# A nanobody against an acidic surface of a DUF6630 protein

A glutamate projects from a helix of a DUF6630 family protein from Metabacillus fastidiosus, and the second binding loop of a 115-residue nanobody gathers around it. Other acidic residues, tyrosines, leucines and a tryptophan fill out the site. Every structure and binding effect described here is inferred by computation, not observed in an experiment.

Target sequence: MDLYSKIIKEKIFSVKEAEEAFDYLNDNYYVAYIDWKLDFEDVVYNLNLLLHKLGYEQLELRDNDDLLGEEAIEYIAKYINNENWECISIDVDTDGLYIGIVNLRHIEELEKAVEQLGYKLYRY

Starting nanobody: QVQLVESGGALVQPGGSLRLSCAASGFTTNDYHSRWYRQAPGKEREWVAGMVASTRRTSYEDSVKGRFTISRDDARNTVYLQMNSLKPEDTAVYYCNVIGDDNYWGQGTQVTVSS

Modelled complex:
């Protein structure tokens, strides 16, 4: 079960209020909330929780304490992204982002659905 | 020669506005994250605003949110900080920082907000 299935197939935003839906997705490692000031090591840790949920290999990256929040995500995404999946974020107009890892074949449909909810999806 | 040069710092009254510029030469900043820091006398340097290179998404320290805006002009290779509704506590030396494969800092520009 992945983020695409929760949003598109199970229609989580149709059966839950937005805040409750994001809390559920975050609590179950479909997304990770990344604050703008979160340091690099903690961003790697949170993205590894998502990778673990999906059954993917964990990242072992040298610390880069110059990079914070979304800057770190942009850097780390280069090690996650491939021909099958891509790191994305959903901006809900807060001080941070909800990060997910999604299959490339689904990303356009997911982006449209997220934007119809009034949020912005960023690709890395 | 690689260089970042800040300009636009001035003495201004509370409630006033300033625009800081950070002109880069010797390299292109397009693929670098852009940041503004400030340092008040006797205090640690603090992060003020940032812009992510790939997404251009911006973020701000709580005390300046809604008053300050980071932007850039790629054709001029320049990063800006628009500062509105200035307060005495905004008094500091403001530093431009760009970071990617390398980490570059400017020399700073003094902003003083005083009656």
């Amino acid at each position: 079960m992945d983020l695409y299935s929760k949003i598109i197939k199970e229609k989580i935003f149709s059966v839950k209020e937005a805040e409750e839906a994001f809390d559920y997705l975050n609590d179950n490692y479909y997304v990770a909330y990344i604050d703008w000031k979160l340091d690099f090591e903690d961003v790697v840790y949170n993205l590894n929780l998502l990778l673990h949920k999906l059954g993917y290999e964990q990242l072992e990256l040298r610390d880069n304490d110059d990079l914070l929040g979304e800057e770190a995500i942009e850097y780390i995404a280069k090690y996650i992204n491939n021909e099958n999946w891509e790191c994305i974020s959903i901006d809900v107009d807060t001080d941070g982002l909800y990060i997910g890892i999604v299959n490339l074949r689904h990303i356009e449909e997911l982006e449209k659905a997220v934007e119809q909810l009034g949020y912005k999806l960023y690709r890395y | 020669q690689v260089q970042l040069v800040e300009s636009g710092g001035a003495l201004v009254q509370p409630g006033g506005s300033l625009r800081l510029s950070c002109a880069a030469s010797g390299f292109t900043t397009n693929d670098y994250h852009s940041r503004w820091y400030r340092q008040a006398p006797g205090k640690e340097r603090e992060w003020v605003a940032g812009m992510v290179a790939s997404t251009r998404r911006t973020s701000y320290e709580d005390s300046v949110k809604g008053r300050f805006t980071i932007s850039r002009d790629d054709a001029r290779n320049t990063v800006y900080l628009q500062m509105n509704s200035l307060k005495p506590e905004d008094t500091a030396v403001y530093y431009c920082n760009v970071i990617g494969d390398d980490n570059y800092w400017g020399q700073g520009t003094q902003v003083t907000v005083s009656s």

Numbering runs sequentially along each chain, without an antibody numbering scheme. The glutamate is the target's E70, and E71 and E74 lie in the same helix. The starting nanobody meets them with H33 and R35 from CDR1 and with V52, S54, T55 and R57 from CDR2. Its framework W47 rests on the target's W36, and I99 in CDR3 lies against the target's D66 and L67.

Each round makes one or two swaps in the template, the best design so far, and is compared with it. Swap positions always refer to the nanobody.

## CDR1 and CDR2 along the acidic helix

Round 1 swaps H to Y at position 33, and the predicted affinity is lower. In the template, this CDR1 histidine packs against the target's E71 and E74. The variant has no reliable pose, so the tyrosine's contacts are unknown, but its larger ring may fit poorly against the helix.

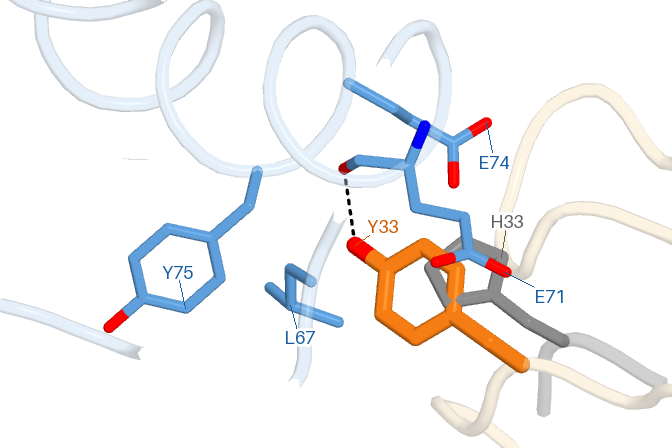
H to Y at position 33 near the target's E71 and E74, with the old side chain gray, the new one orange and target residues blue. Throughout, dashed lines are the polar contacts of just the one model drawn; only those that persist from model to model count as bonds in the text.

Round 2 combines T to Y at position 55 with R to P at position 57. Modelled affinity stands far below the template's. The nanobody's T55 hydrogen-bonds to the target's E70 and lies against Y122 and Y124, while its R57 forms salt bridges with E70 and D91. Proline removes that charge and constrains the backbone, and tyrosine adds bulk. With no dependable pose, either could be responsible.

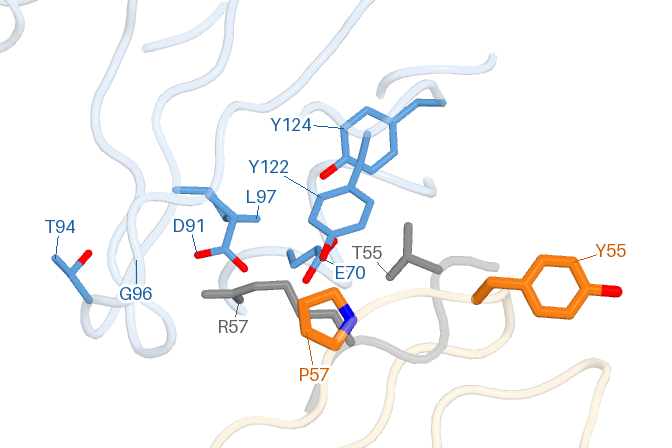
T to Y at position 55 and R to P at position 57, with the target's E70, D91, Y122 and Y124.

In round 3, H to W at position 33 is predicted to reduce affinity. The model again cannot place the nanobody with confidence. Both larger aromatics fare worse than histidine, suggesting that the space beside the target's E71 and E74 suits a compact, polar ring.

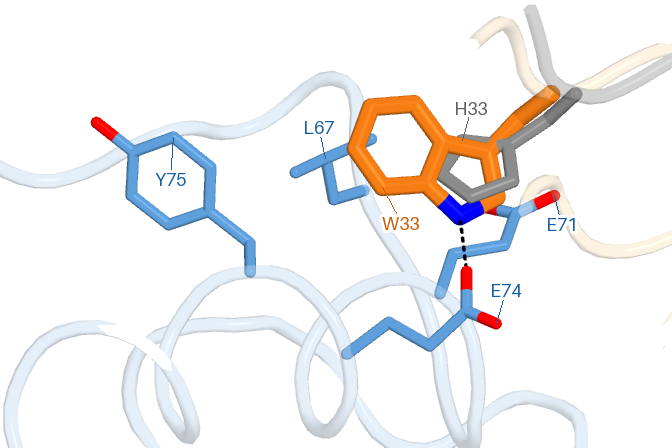
H to W at position 33, with the target's L67, E71, E74 and Y75.

Round 4 swaps R to I at position 35, and computed affinity goes sharply down. The arginine forms a salt bridge with the target's E71 and a hydrogen bond to the backbone of D66. Isoleucine's side chain can make neither, which probably explains why no convincing pose emerges.

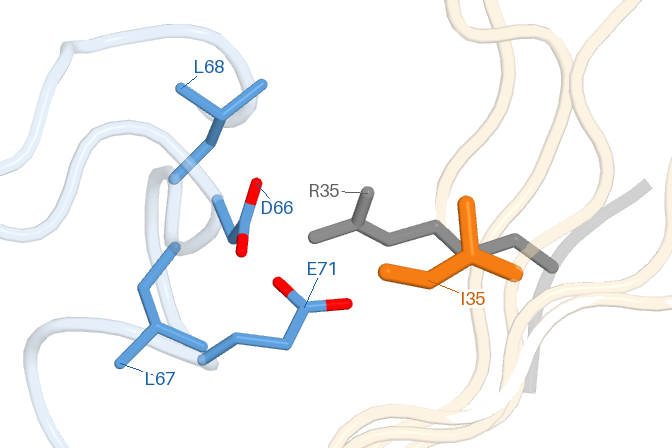
R to I at position 35, with the target's D66, L67, L68 and E71.

After round 5, with T to M at position 55 and S to M at position 59, the expected affinity is much lower. Methionine lacks the hydroxyl that threonine can offer the target's E70, whereas the serine has no steady contact to lose. That casts suspicion on position 55, but the pose is uncertain and the swaps are not separated. The starting design remains the template.

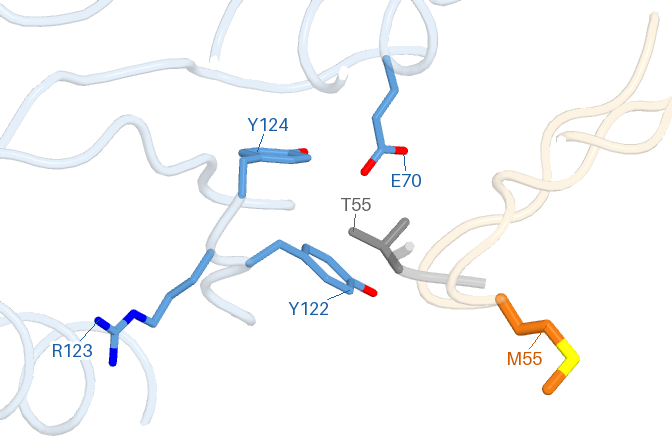
T to M at position 55, laid onto the template's pose, with the target's E70, Y122, R123 and Y124.

## The tip and flank of CDR2

Round 6 swaps A to N at position 53 and S to L at position 54. Predicted affinity stands above the template's. The alanine only grazes the target's E74, while asparagine hydrogen-bonds to it. Leucine gives up the serine's side-chain bond to E74 but keeps the backbone bond and reaches the target's Y124. The nanobody's R57 loses its bond to the backbone of the target's G96 in this model. The added polar and nonpolar contacts may both help, and the pair enters the template together.

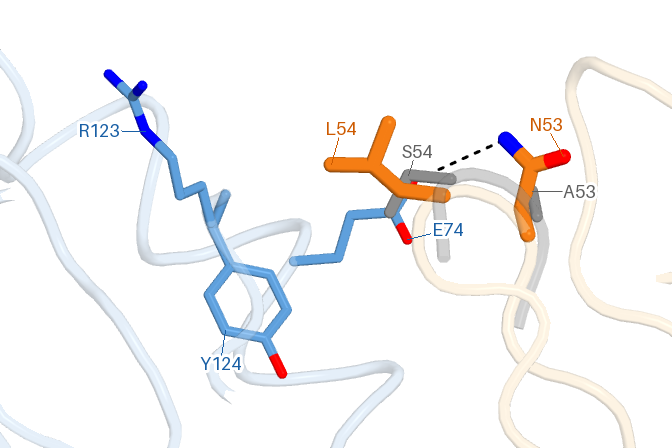
A to N at position 53 and S to L at position 54, with the target's E74, R123 and Y124.

Round 7, V to I at position 52 with L to I at position 54, is modelled as affinity-reducing. At 52, isoleucine adds the target's E71 to valine's contact with E70. At 54, it holds on to E74 but no longer touches Y124. Branching closer to the backbone may shorten its reach, although crowding at 52 is also possible.

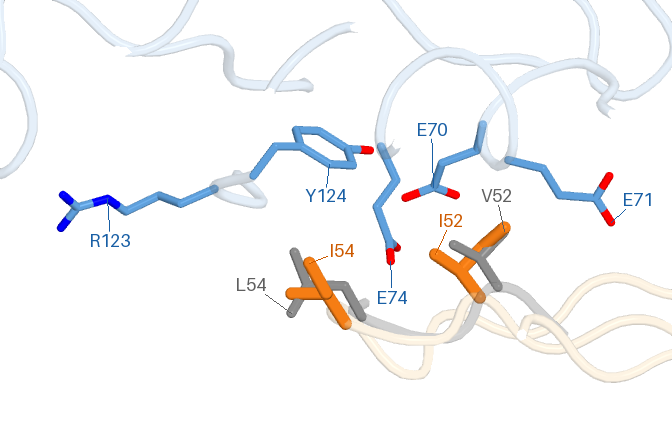
V to I at position 52 and L to I at position 54, with the target's E70, E71, E74 and Y124.

Round 8 swaps S to T at position 59, and computed affinity goes up. Serine has no lasting contact here, but threonine packs against the target's W36, and the nanobody's W47 gains contact with the target's L68. The extra methyl group seems to complete a small nonpolar patch. T59 is carried forward.

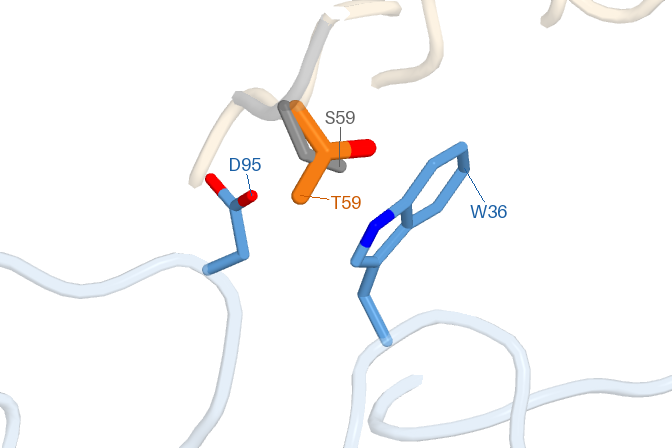
S to T at position 59, with the target's W36 and D95.

After round 9, with T to K at position 55 and T to Y at position 59, the predicted affinity is lower. K55 keeps the target's Y122 and Y124, loses E70, and gains backbone-mediated hydrogen bonds with E74 and R123. Y59 still touches the target's W36 and now hydrogen-bonds to E70. The nanobody's V52 gains contact with E74, but its H33, W47 and L54 lose the target's E74, L68 and Y124, respectively. The larger side chains appear to win new contacts at the expense of the surrounding fit.

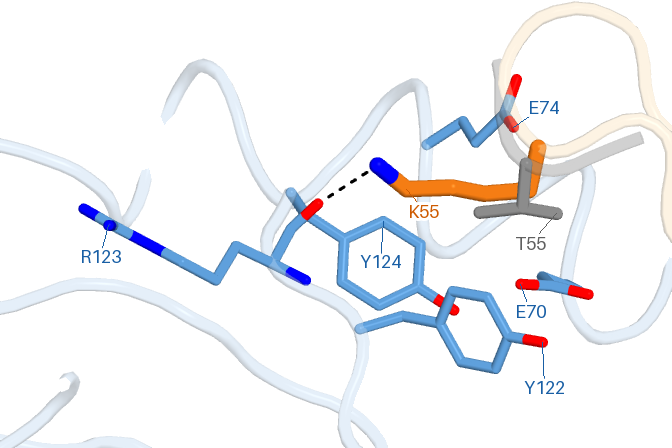
T to K at position 55, with the target's E70, E74, Y122, R123 and Y124.

## CDR2 and the CDR3 edge

Round 10 pairs N to H at position 53 with R to M at position 57. Expected affinity stands far below the template's, and no trustworthy pose is found. In the current template, N53 only brushes the target's E74. R57, by contrast, bridges the target's E70 and D91, packs against L97 and Y122, and hydrogen-bonds to the backbones of T94 and G96. Methionine offers length without that polar chemistry, making it the likelier cause.

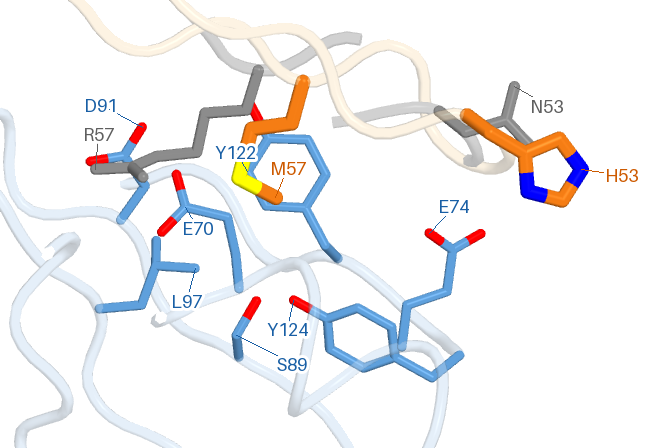
N to H at position 53 and R to M at position 57, with the target's E70, E74, D91, L97 and Y122.

In round 11, D to S at position 102 is predicted to be roughly neutral for affinity. Neither residue makes steady contact from this CDR3 position, so the negative charge may be too distant from the acidic surface to matter. The template keeps D102.

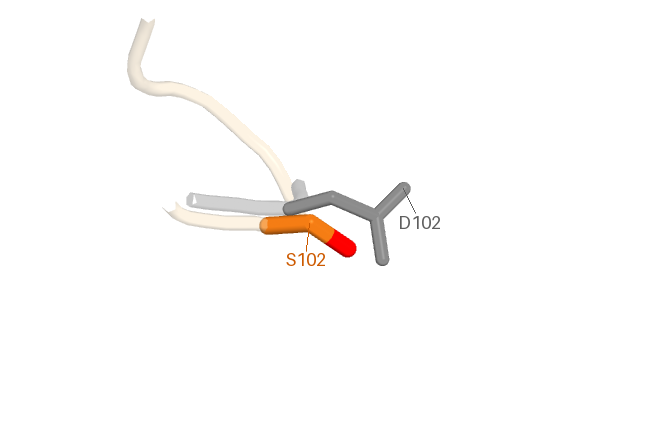
D to S at position 102, with no target residue close enough to be drawn.

Round 12 swaps L to F at position 54, and modelled affinity goes steeply down. Phenylalanine retains the backbone bond to the target's E74 and packs against E74 and Y124, just as leucine does. The contacts do not explain the loss, though a rigid ring may be harder to accommodate.

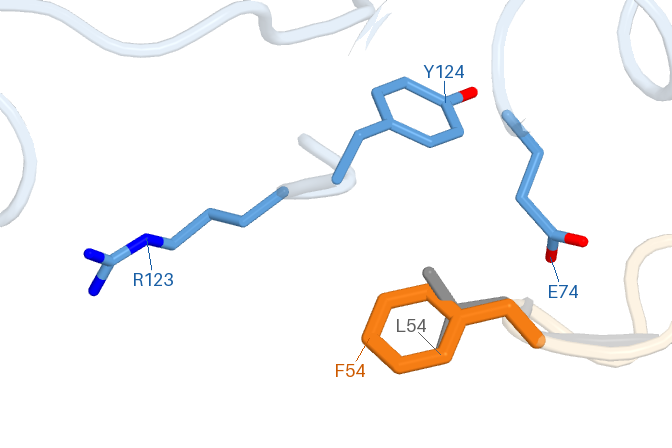
L to F at position 54, with the target's E74, R123 and Y124.

After round 13, with R to F at position 57 and N to K at position 103, the computed affinity is much lower. Phenylalanine packs against the target's E70, D91, G96 and L97 but loses arginine's salt bridges, backbone hydrogen bonds and contact with Y122. Lysine turns a glancing contact with the target's D66 into a salt bridge, while the nanobody's I99 leaves the target's L67. The new bridge probably cannot offset an uncharged ring among carboxylates.

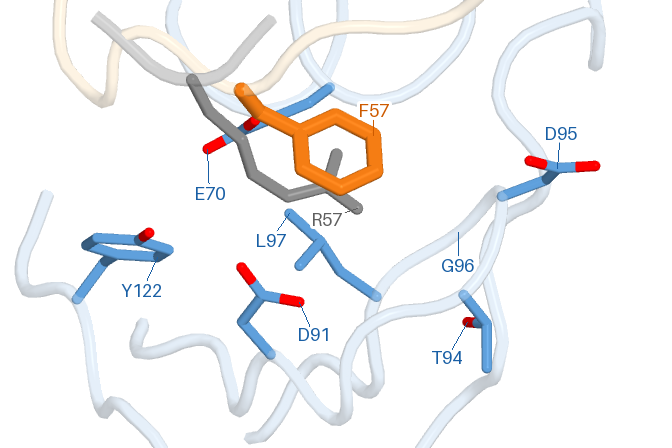
R to F at position 57, with the target's E70, D91, T94, G96 and L97.

## The acidic patches and their surroundings

Round 14 swaps R to E at position 35 and I to T at position 99. Predicted affinity stands far below the template's, and the pose is unresolved. Glutamate would face the target's E71 with a like charge, and threonine offers less nonpolar surface to D66 and L67 than isoleucine. Round 4 suggests that losing the arginine could suffice.

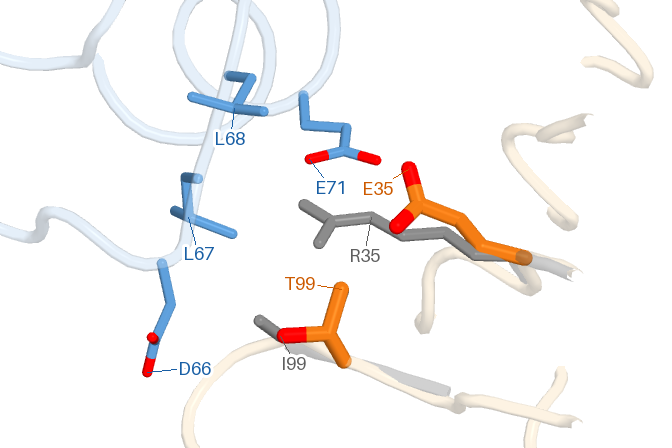
R to E at position 35 and I to T at position 99, laid onto the template's pose, with the target's D66, L67, L68 and E71.

Round 15, R to K at position 35 with N to Q at position 103, is modelled as strongly affinity-reducing. Lysine keeps the salt bridge to the target's E71 but loses the bond to the D66 backbone. Glutamine hydrogen-bonds to the target's D66, and the nanobody's N53 to E74, yet its W47 and T59 lose the target's L68 and W36. Position 35 seems to need arginine's branched hydrogen-bonding group as well as its charge, though the second swap may contribute.

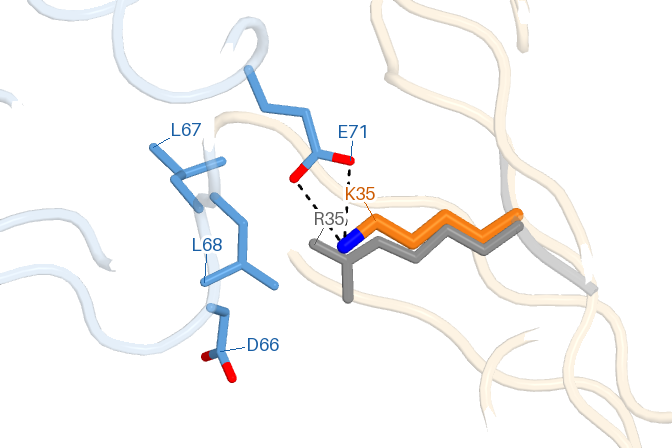
R to K at position 35, with the target's D66, L67, L68 and E71.

Round 16 swaps N to R at position 53 and R to Y at position 57, and expected affinity falls a long way. No reliable pose results. Tyrosine cannot replace the salt bridges to the target's E70 and D91, and a new positive charge at 53, where asparagine lightly touches E74, apparently does not compensate.

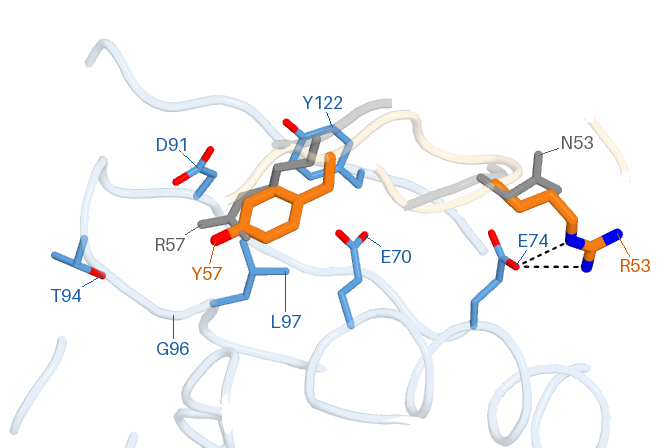
N to R at position 53 and R to Y at position 57, with the target's E70, E74, D91 and Y122.

After round 17, with R to E at position 57 and I to A at position 99, the predicted affinity is much lower. The pose is again uncertain. Glutamate would bring negative charge between the target's E70 and D91, a likely source of repulsion, while alanine trims the side chain that meets D66 and L67.

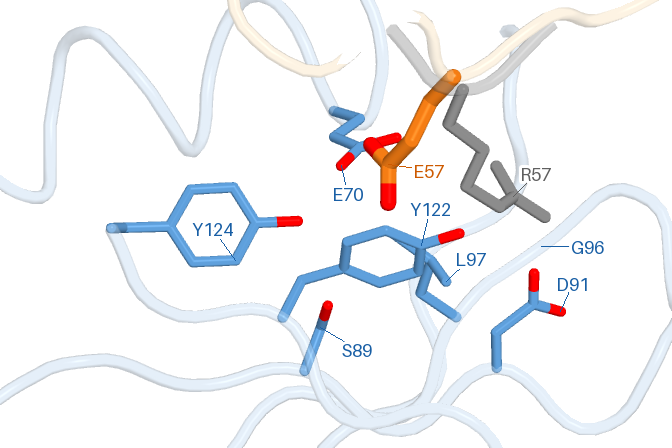
R to E at position 57, laid onto the template's pose, with the target's E70, D91, L97 and Y122.

Round 18 swaps T to G at position 29 and T to K at position 58. Computed affinity stands above the template's. Neither position steadily touches the target before or after, so direct contacts do not explain the gain. Elsewhere, the nanobody's W47 reaches the target's K37, N53 hydrogen-bonds to E74, and R57 adds a bond to the D95 backbone, while I99 loses L67. Altered loop flexibility or added positive charge could be at work. Both swaps are kept.

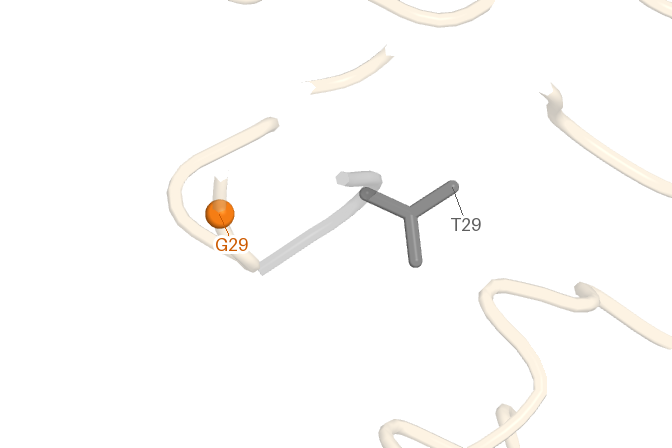
T to G at position 29, with the old nanobody laid onto the new pose and no target residue close enough to be drawn.

## What the target asks of a binder

The best design is that of round 18, which carries G29, N53, L54, K58 and T59. Its modelled interface is confident, and its predicted affinity is far above that of the starting nanobody.

Final nanobody: QVQLVESGGALVQPGGSLRLSCAASGFTGNDYHSRWYRQAPGKEREWVAGMVNLTRRKTYEDSVKGRFTISRDDARNTVYLQMNSLKPEDTAVYYCNVIGDDNYWGQGTQVTVSS

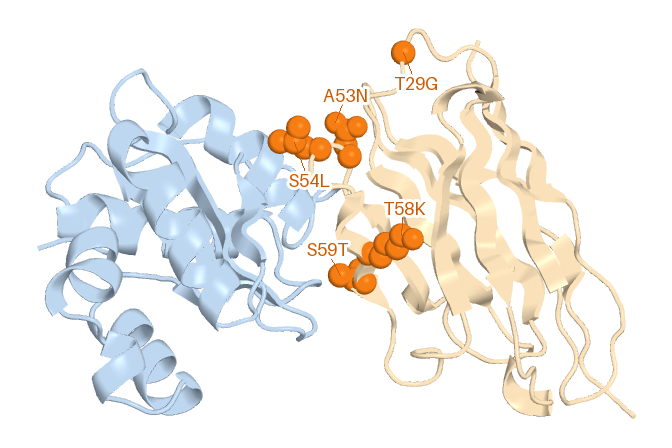
The whole final complex, with the target pale blue, the nanobody pale orange and side chains that differ from the start as orange spheres.

The predictions favor arginines at nanobody positions 35 and 57, each joining salt bridges to backbone hydrogen bonds. R35 serves the target's E71 and D66, and R57 serves E70, D91 and the T94 to G96 stretch. Every variant lacking either fares far worse, although position 57 is never changed alone.

Around these anchors, the models prefer modest side chains: histidine at 33 against the helix, leucine at 54 reaching the target's Y124, and threonine at 59 beside the framework's W47 on the target's W36. Paired swaps give weaker support for valine at 52, asparagine at 53 facing the target's E74, and threonine at 55 bonding to E70. Glycine at 29 and lysine at 58 appear to help indirectly as a pair, while position 102 tolerates serine.

The predictions argue against larger aromatics at 33 and 54, long side chains at 55, and any replacement of the anchoring arginines, even by lysine at 35. They also discourage buying a new contact at the expense of those that already seat the nanobody on the acidic helix.